Biochemist: The target is L-rhamnose mutarotase: MIRKAFVMAVNPDAHAEYQRRHTPIWPELESVLKAHGAHHYSIFLDETRNLLFGVVEIESEERWNAVAQTAECQRWWQHMADVMPSHPDNSPVSQALREVFYLE

The starting antibody Fv, numbered sequentially along each chain, is: VH: EVQLVQSGAEVKKPGESLKISCKGSGYTFTINMIGWVRQMPGKGLEWMGIIAINNSKTRYSPSFQGQVTISADKSITTAYLQWSSLKASDTAMYYCARLDRNHGYDYWGQGTLVTVSS VL: DIVMTQTPLSSPVTLGQPASISCRSSQSDLEYGRITTLSWLQQRPGQPPRLLIYDTYDRASGVPDRFSGSGAGTDFTLKISRVEAEDVGVYYCMQDVNHLVTFGGGTKVEIK

Here is the predicted structure of the unmutated complex.
């Protein structure tokens, strides 16, 4: 298992709406994430800085990267684009984080 | 194996139109974005803008908004940079680069030299 | 607009000695919901740019381990632990902030 962490942003007036859309996420997206080997996926909100911190365990980089190519993920990105900064293809603007500590 | 191959050098006069190309191969062209970068003679790099191939949406640097048009034809895996009316100040090397969401601007074209002179 | 300031403008280095290149952003990368990616490019004489480092720390495929990136906030550094003849060229930092890309002015590395 590979651990991934990343930071994204959310629009200042969209915190509650971001949370509402993940309570729950679309069943089709949940299925795609699980089928591509994603586990223990959490997203944490820093309300003061409008930052979102994601942590996920993945089975492989290849399968994780393939999620982006699915129609389900692309529809989800389109759905989320009005509440967060995103690229022209609707993917979230994000930065990978480096793991500096892990305890089993 | 990923390659971006750009069209050849151009010599043009002020006021002429021009469209240069960037053809991608070795990957699924529609899953990435293509950015364009200018390098004036003896100068540094300037980001011009980007296109998302899957939906044709563009974003331009404020310095280049309205100055150029970025487009793509996904059926032939090609992105374009276009001027409707060239100026002498457009003389530069132009690069395309692939933006990969995981690895950044990881592959660059060989460049297209555009010379605009009377 | 973000300004990326690179220092030095020129870095003459003896073969086998280290080189260090700095890049300073006019804005912090984690303030007010701003997401910043910082990359380093190499441009050898007569060649297109080549990605060396992405996400501040990560070497691109095929980049030797003598290249390393570091930094946080407004201050970022590219280090070459032992300069080789093939490392001659101009190095650029590149920052992407919420869909807007800015380059530093470049640092020329040359052998003295």
């Amino acid at each position: 298992m590979i651990r991934k962490a990343f930071v994204m942003a959310v629009n200042p007036d969209a915190h509650a709406e971001y949370q509402r859309r993940h309570t729950p996420i679309w069943p089709e997206l949940e299925s795609v994430l699980k089928a591509h080997g994603a586990h223990h996926y959490s997203i944490f909100l820093d309300e003061t800085r409008n930052l979102l911190f994601g942590v996920v365990e993945i089975e492989s980089e290849e399968r994780w990267n393939a999620v982006a190519q699915t129609a389900e993920c692309q529809r989800w990105w389109q759905h989320m684009a009005d509440v967060m900064p995103s690229h022209p293809d609707n993917s979230p603007v994000s930065q990978a984080l480096r793991e500096v500590f892990y305890l089993e | 194996e990923v390659q971006l191959v750009q069209s050849g050098a151009e010599v043009k006069k002020p006021g002429e139109s021009l469209k240069i190309s960037c053809k991608g191969s070795g990957y699924t062209f529609t899953i990435n974005m293509i950015g364009w970068v200018r390098q004036m003679p003896g100068k540094g790099l300037e980001w011009m803008g980007i296109i998302a191939i899957n939906n044709s949406k563009t974003r331009y640097s404020p310095s280049f908004q309205g100055q150029v048009t970025i487009s793509a034809d996904k059926s032939i895996t090609t992105a374009y940079l276009q001027w409707s009316s060239l100026k002498a100040s457009d003389t530069a090397m132009y690069y395309c680069a692939r933006l990969d969401r995981n690895h950044g601007y990881d592959y660059w074209g060989q460049g297209t030299l555009v010379t605009v002179s009377s | 607009d973000i300004v990326m300031t690179q220092t030095p403008l020129s870095s003459p280095v003896t073969l086998g000695q280290p080189a260090s290149i700095s890049c300073r952003s006019s804005q912090s990368d984690l303030e007010y919901g701003r997401i910043t990616t910082l990359s380093w490019l190499q441009q050898r004489p007569g060649q297109p740019p080549r990605l060396l480092i992405y996400d501040t720390y990560d070497r691109a495929s095929g980049v030797p381990d003598r290249f390393s990136g570091s930094g946080a906030g407004t201050d970022f550094t590219l280090k070459i632990s032992r300069v080789e003849a093939e490392d001659v060229g101009v190095y650029y930092c590149m920052q992407d902030v919420n869909h807007l890309v800015t380059f530093g002015g470049g640092t020329k590395v040359e052998i003295k």

Structural biologist: All the structures and binding changes we discuss are computed predictions, not observations.

Biochemist: In round one, is binding lost with light-chain glycine 33 to tyrosine and isoleucine 35 to arginine?

Structural biologist: Yes, predicted binding declines sharply. Originally, Gly33 makes a backbone-to-backbone hydrogen bond with target Arg49, and Ile35 lies against target Val7, Met8, Ala9, Val93, Ser94 and Gln95. The variant cannot be placed reliably, but bulk and charge may suit this partly nonpolar surface poorly.

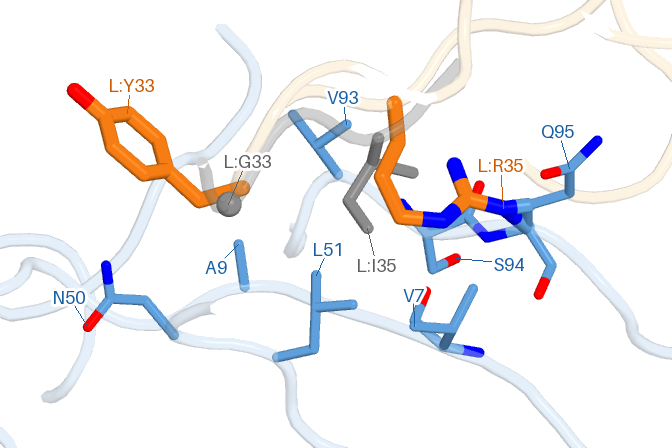
Light-chain glycine 33 to tyrosine and isoleucine 35 to arginine, old side chains gray and new orange, with target residues including Val7 and Val93 in blue. The close-ups each come from a single predicted structure, whose polar contacts are dashed; only those that persist from model to model count as bonds in the text.

Biochemist: Can you tell me whether light-chain aspartate 29 to glutamate with glycine 33 to alanine damages the interface?

Structural biologist: No, predicted binding holds, though the starting design remains the current lead. Neither residue at 29 contacts the target steadily. Ala33 only grazes target Arg49 and its surroundings, losing the hydrogen bond, and light-chain His99 sheds some contacts. These losses seem tolerable.

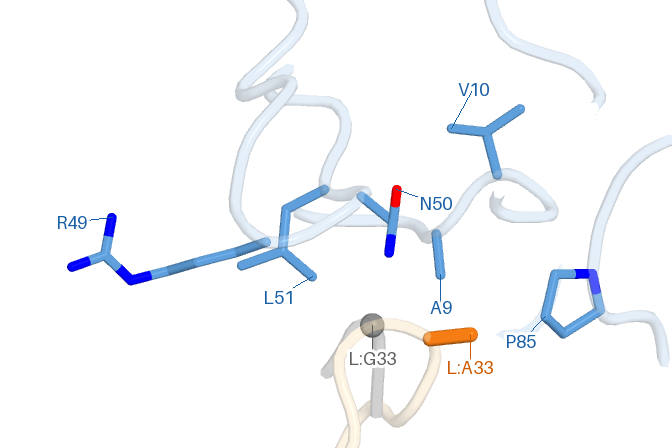
Light-chain glycine 33 to alanine, with target Ala9, Arg49 and Asn50.

Biochemist: Might heavy-chain methionine 33 to threonine with light-chain tyrosine 57 to glutamate bind more poorly?

Structural biologist: Yes, far poorer binding is expected, with no dependable pose. Met33 covers target His87, Pro88 and Asp89, whereas Tyr57 merely brushes target Arg98. Threonine may be too short for that loop, though neither substitution is isolated.

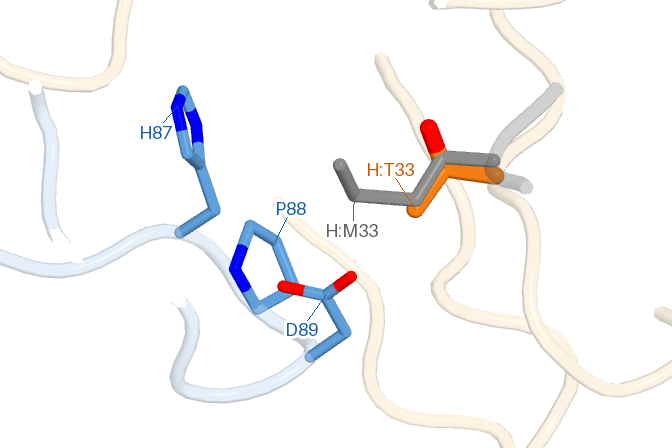
Heavy-chain methionine 33 to threonine, laid onto the earlier pose, with target His87, Pro88 and Asp89.

Biochemist: Does binding survive heavy-chain arginine 101 to tyrosine and light-chain aspartate 55 to arginine intact?

Structural biologist: No, it weakens in the model, and the pose is uncertain. Arg101 rests on target Trp77 and forms a salt bridge with target Asp89, which tyrosine cannot make. Reversing the charge at 55, near target Ala96, may also matter.

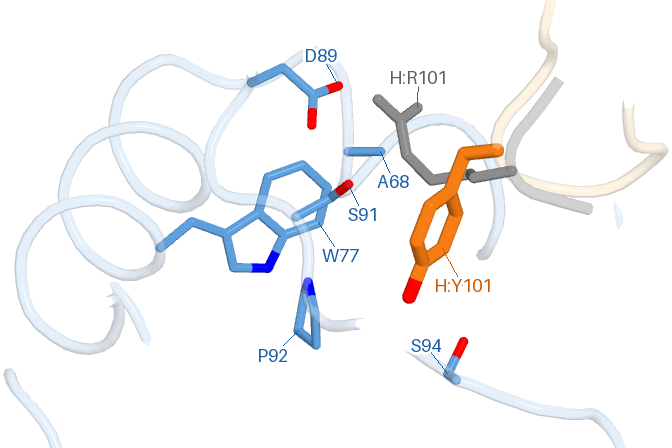
Heavy-chain arginine 101 to tyrosine, with target Ala68, Trp77 and Asp89.

Biochemist: True or false: light-chain tyrosine 32 to aspartate costs some binding.

Structural biologist: False; it gains predicted binding and becomes the current lead. Both residues only skim target Arg49. However, light-chain Asp29 now hydrogen-bonds to target Gln95, and light-chain Leu30 meets target Val7 and Leu51, although light-chain His99 loses its bond to the target's His87 backbone. The benefit may come from the surrounding loop settling differently.

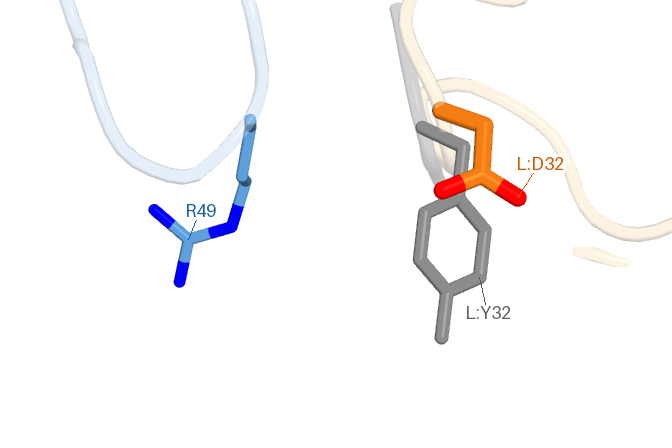
Light-chain tyrosine 32 to aspartate, with target Arg49.

Biochemist: Tell me whether light-chain valine 101 to alanine affects binding.

Structural biologist: It doesn't appear to in the predictions. Neither side chain keeps contact with the target, and the current lead stays.

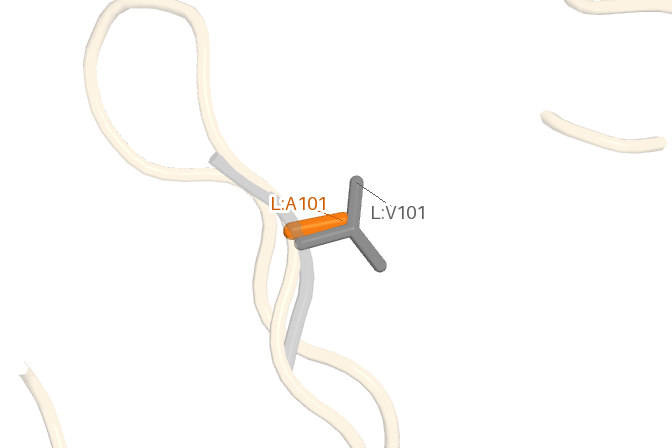
Light-chain valine 101 to alanine, with no target residue close enough to draw.

Biochemist: Is binding lost with light-chain leucine 30 to valine?

Structural biologist: Yes, computed binding declines. Leucine nestles against target Val7 and Leu51, while the shorter valine scarcely reaches Leu51 and Gln95. Light-chain Asp29 loses its bond to target Gln95, and a new contact there from light-chain Thr37 apparently cannot compensate.

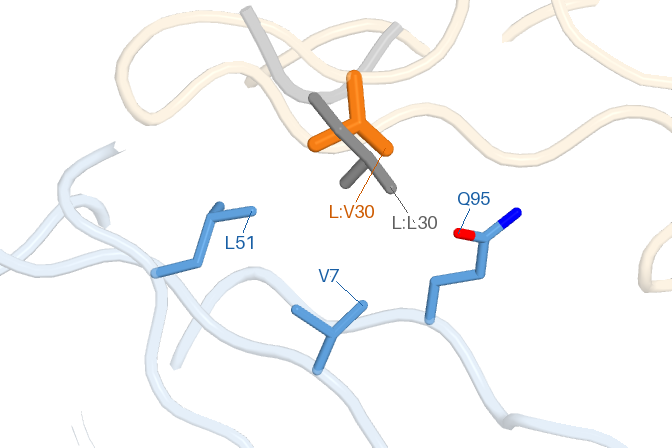
Light-chain leucine 30 to valine, with target Val7, Leu51 and Gln95.

Biochemist: Would light-chain leucine 30 to glutamine damage the interface?

Structural biologist: Yes, binding is predicted to suffer. Glutamine finds no lasting contact, and the light-chain Asp29 bond disappears again. Together, these rounds suggest that the patch needs both reach and nonpolar character.

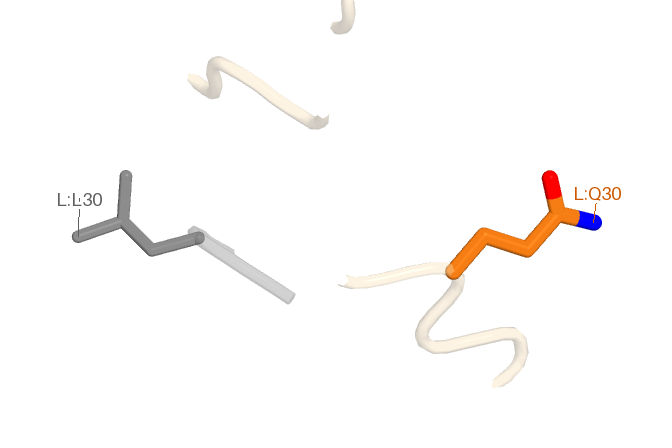
Light-chain leucine 30 to glutamine, the old binder laid onto the new pose, with no target residue near enough to draw.

Biochemist: Might heavy-chain isoleucine 31 to asparagine with light-chain isoleucine 35 to valine bind more poorly?

Structural biologist: No; it is expected to bind better, and both substitutions carry forward. Asn31 still lies against target Gln69, and Val35 keeps isoleucine's contacts, from target Val7 to Ala9 and Val93 to Gln95. The contacts don't explain the gain.

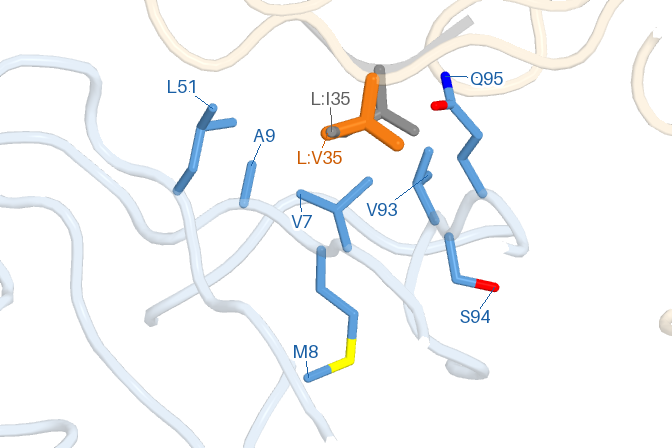
Light-chain isoleucine 35 to valine, with target Val7, Met8, Ala9, Val93 and Gln95.

Biochemist: Does binding survive heavy-chain leucine 99 to phenylalanine and light-chain threonine 36 to serine?

Structural biologist: Yes, and it improves in the model, making this the current lead. Leu99 has no steady partner, but Phe99 reaches target His87, plausibly a favorable meeting of aromatic rings. Ser36 keeps threonine's backbone hydrogen bond to target Gln95. Either substitution could contribute.

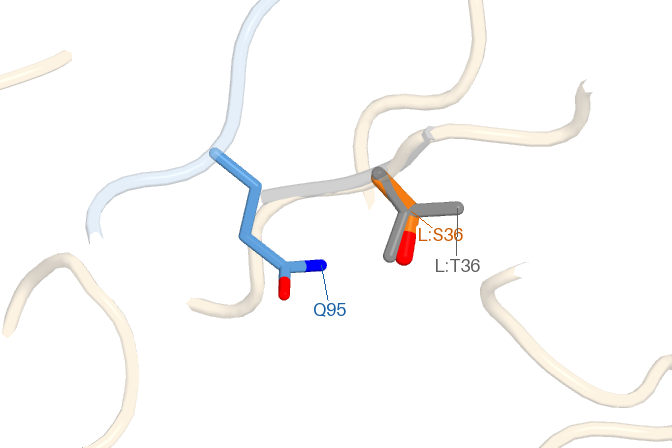
Light-chain threonine 36 to serine, with target Gln95.

Biochemist: True or false: heavy-chain methionine 33 to isoleucine with light-chain serine 36 to asparagine costs binding.

Structural biologist: True, much predicted binding is lost. Ile33 keeps target His87 and Asp89 but misses Pro88; like threonine, it is branched and may lack methionine's reach. Asn36 retains the backbone bond. Light-chain Val35 and Thr37 gain contacts, but light-chain Asp29 and Leu30 release target Gln95 and Leu51, respectively.

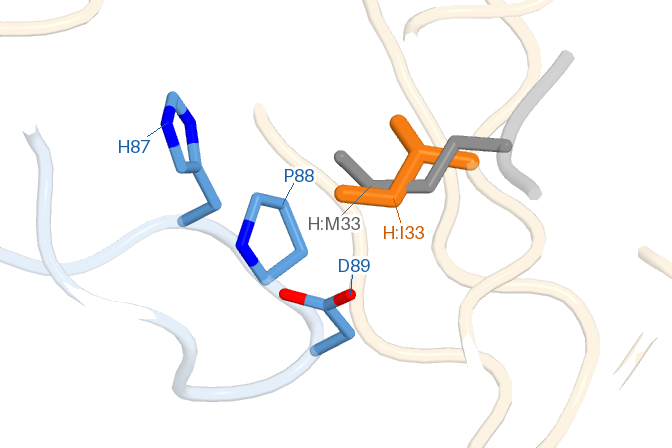
Heavy-chain methionine 33 to isoleucine, with target His87, Pro88 and Asp89.

Biochemist: Tell me whether heavy-chain arginine 59 to methionine with light-chain aspartate 55 to tryptophan affects binding.

Structural biologist: It seems to: modelled binding weakens greatly. Arg59 hydrogen-bonds to the target's Ser86 backbone and leans on its Pro88; methionine loses the bond and hardly meets the proline. Trp55 settles against target Ala96, but light-chain Asp29 and Leu30 suffer the same losses as last round, so the cause may lie in either chain.

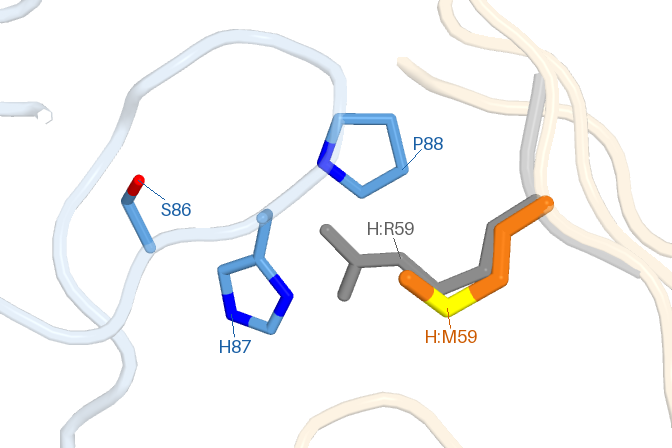
Heavy-chain arginine 59 to methionine, with target Ser86, His87 and Pro88.

Biochemist: Is binding lost with light-chain leucine 30 to glutamine and histidine 99 to tyrosine?

Structural biologist: Yes, predicted binding declines. Gln30 again gives up the nonpolar patch, and light-chain Asp29 loses its bond. His99 hydrogen-bonds to target His87 and touches Pro88, whereas Tyr99 meets target Val93 instead. Since glutamine alone is already unfavorable, tyrosine's share is unclear.

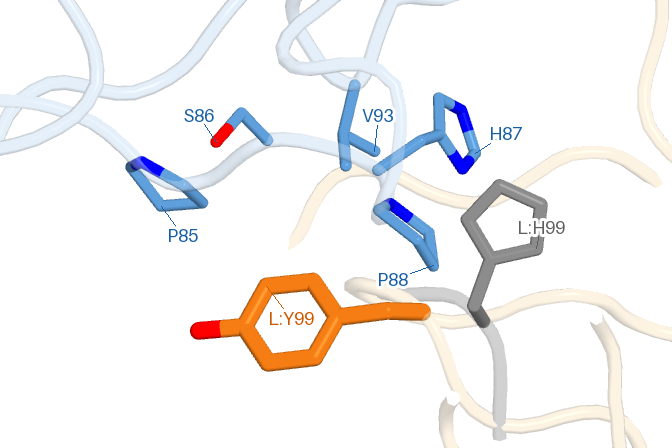
Light-chain histidine 99 to tyrosine, with target His87, Pro88 and Val93.

Biochemist: Can you say whether heavy-chain alanine 52 to valine with light-chain glycine 33 to isoleucine damages the interface?

Structural biologist: Yes, binding is expected to suffer badly. Val52 keeps target Asp89 but loses Pro88, and Ile33 loses the backbone bond to target Arg49. The pose shifts, trading several heavy-chain contacts for new hydrogen bonds to target Gln74, Pro88 and Asn90. One or both sites may lack room for a branched side chain.

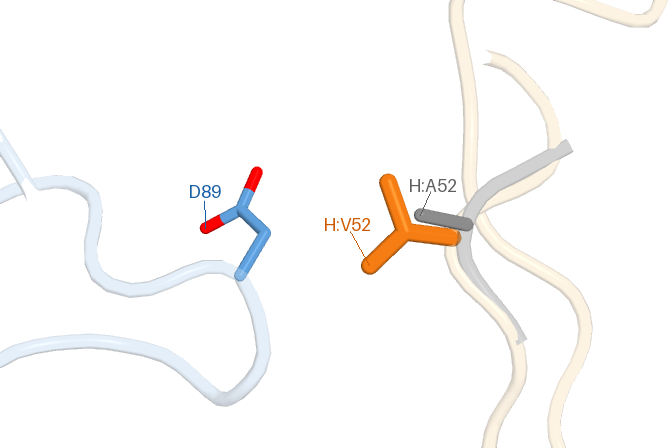
Heavy-chain alanine 52 to valine, the old binder laid onto the new pose, with target Asp89.

Biochemist: Might heavy-chain asparagine 102 to glutamine with light-chain tyrosine 57 to arginine bind more poorly?

Structural biologist: No; predicted binding is similar, and the current lead stays. Either amide hydrogen-bonds to target Asn65. Arg57 replaces tyrosine's packing against target Arg98 with a nearby like charge, seemingly tolerated, while heavy-chain Arg101 gains contact with target Ser91.

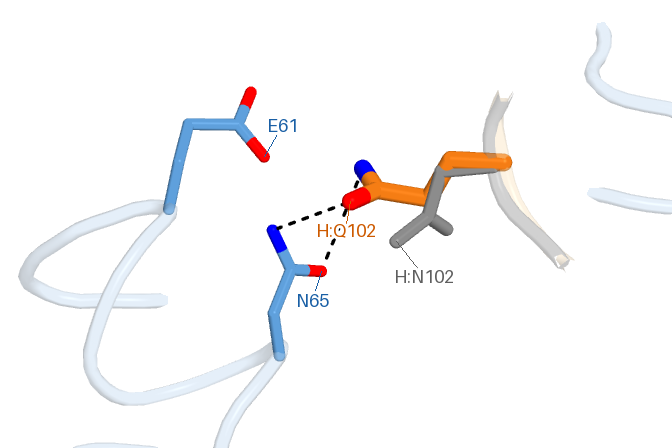
Heavy-chain asparagine 102 to glutamine, with target Glu61 and Asn65.

Biochemist: Which design is best overall?

Structural biologist: The one from round ten, with a confidently modelled interface and far better predicted binding than the start. It carries heavy-chain Asn31 and Phe99 with light-chain Asp32, Val35 and Ser36: VH: EVQLVQSGAEVKKPGESLKISCKGSGYTFTNNMIGWVRQMPGKGLEWMGIIAINNSKTRYSPSFQGQVTISADKSITTAYLQWSSLKASDTAMYYCARFDRNHGYDYWGQGTLVTVSS VL: DIVMTQTPLSSPVTLGQPASISCRSSQSDLEDGRVSTLSWLQQRPGQPPRLLIYDTYDRASGVPDRFSGSGAGTDFTLKISRVEAEDVGVYYCMQDVNHLVTFGGGTKVEIK

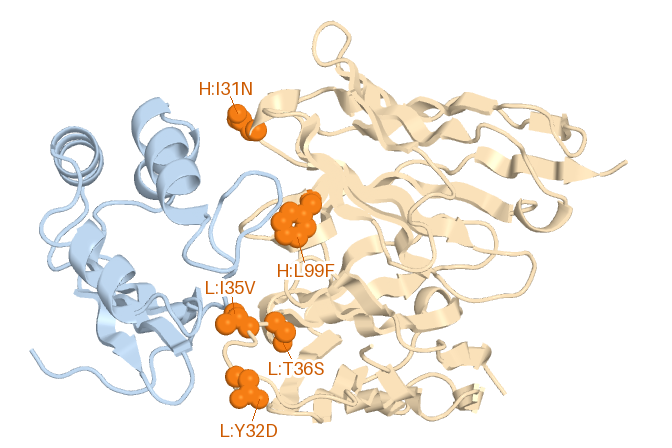
The final complex, target pale blue and binder pale orange, with side chains that differ from the start as orange spheres.

Biochemist: What does this target want from a binder?

Structural biologist: The predictions favor enclosing the target's Ser86 to Asp89 loop. The heavy chain supplies long, flexible Met33, small Ala52, aromatic Phe99 and hydrogen-bonding Asn55 and Arg59, joined by light-chain His99. On the target's helices, heavy-chain Arg101 lies against Trp77, and an amide at heavy-chain 102 bonds to Asn65.

Along the target's strands, they favor nonpolar light-chain Leu30 and Val35, with light-chain Asp29 and the Ser36 backbone bonding to target Gln95, and aspartate over tyrosine at light-chain 32.

They argue against a shorter or polar residue at light-chain 30. With less certainty, since the substitutions come in pairs, they also disfavor bulk at light-chain 33, arginine at light-chain 35, large residues at light-chain 55, branching at heavy-chain 33 or 52, and replacing heavy-chain Arg59 or Arg101.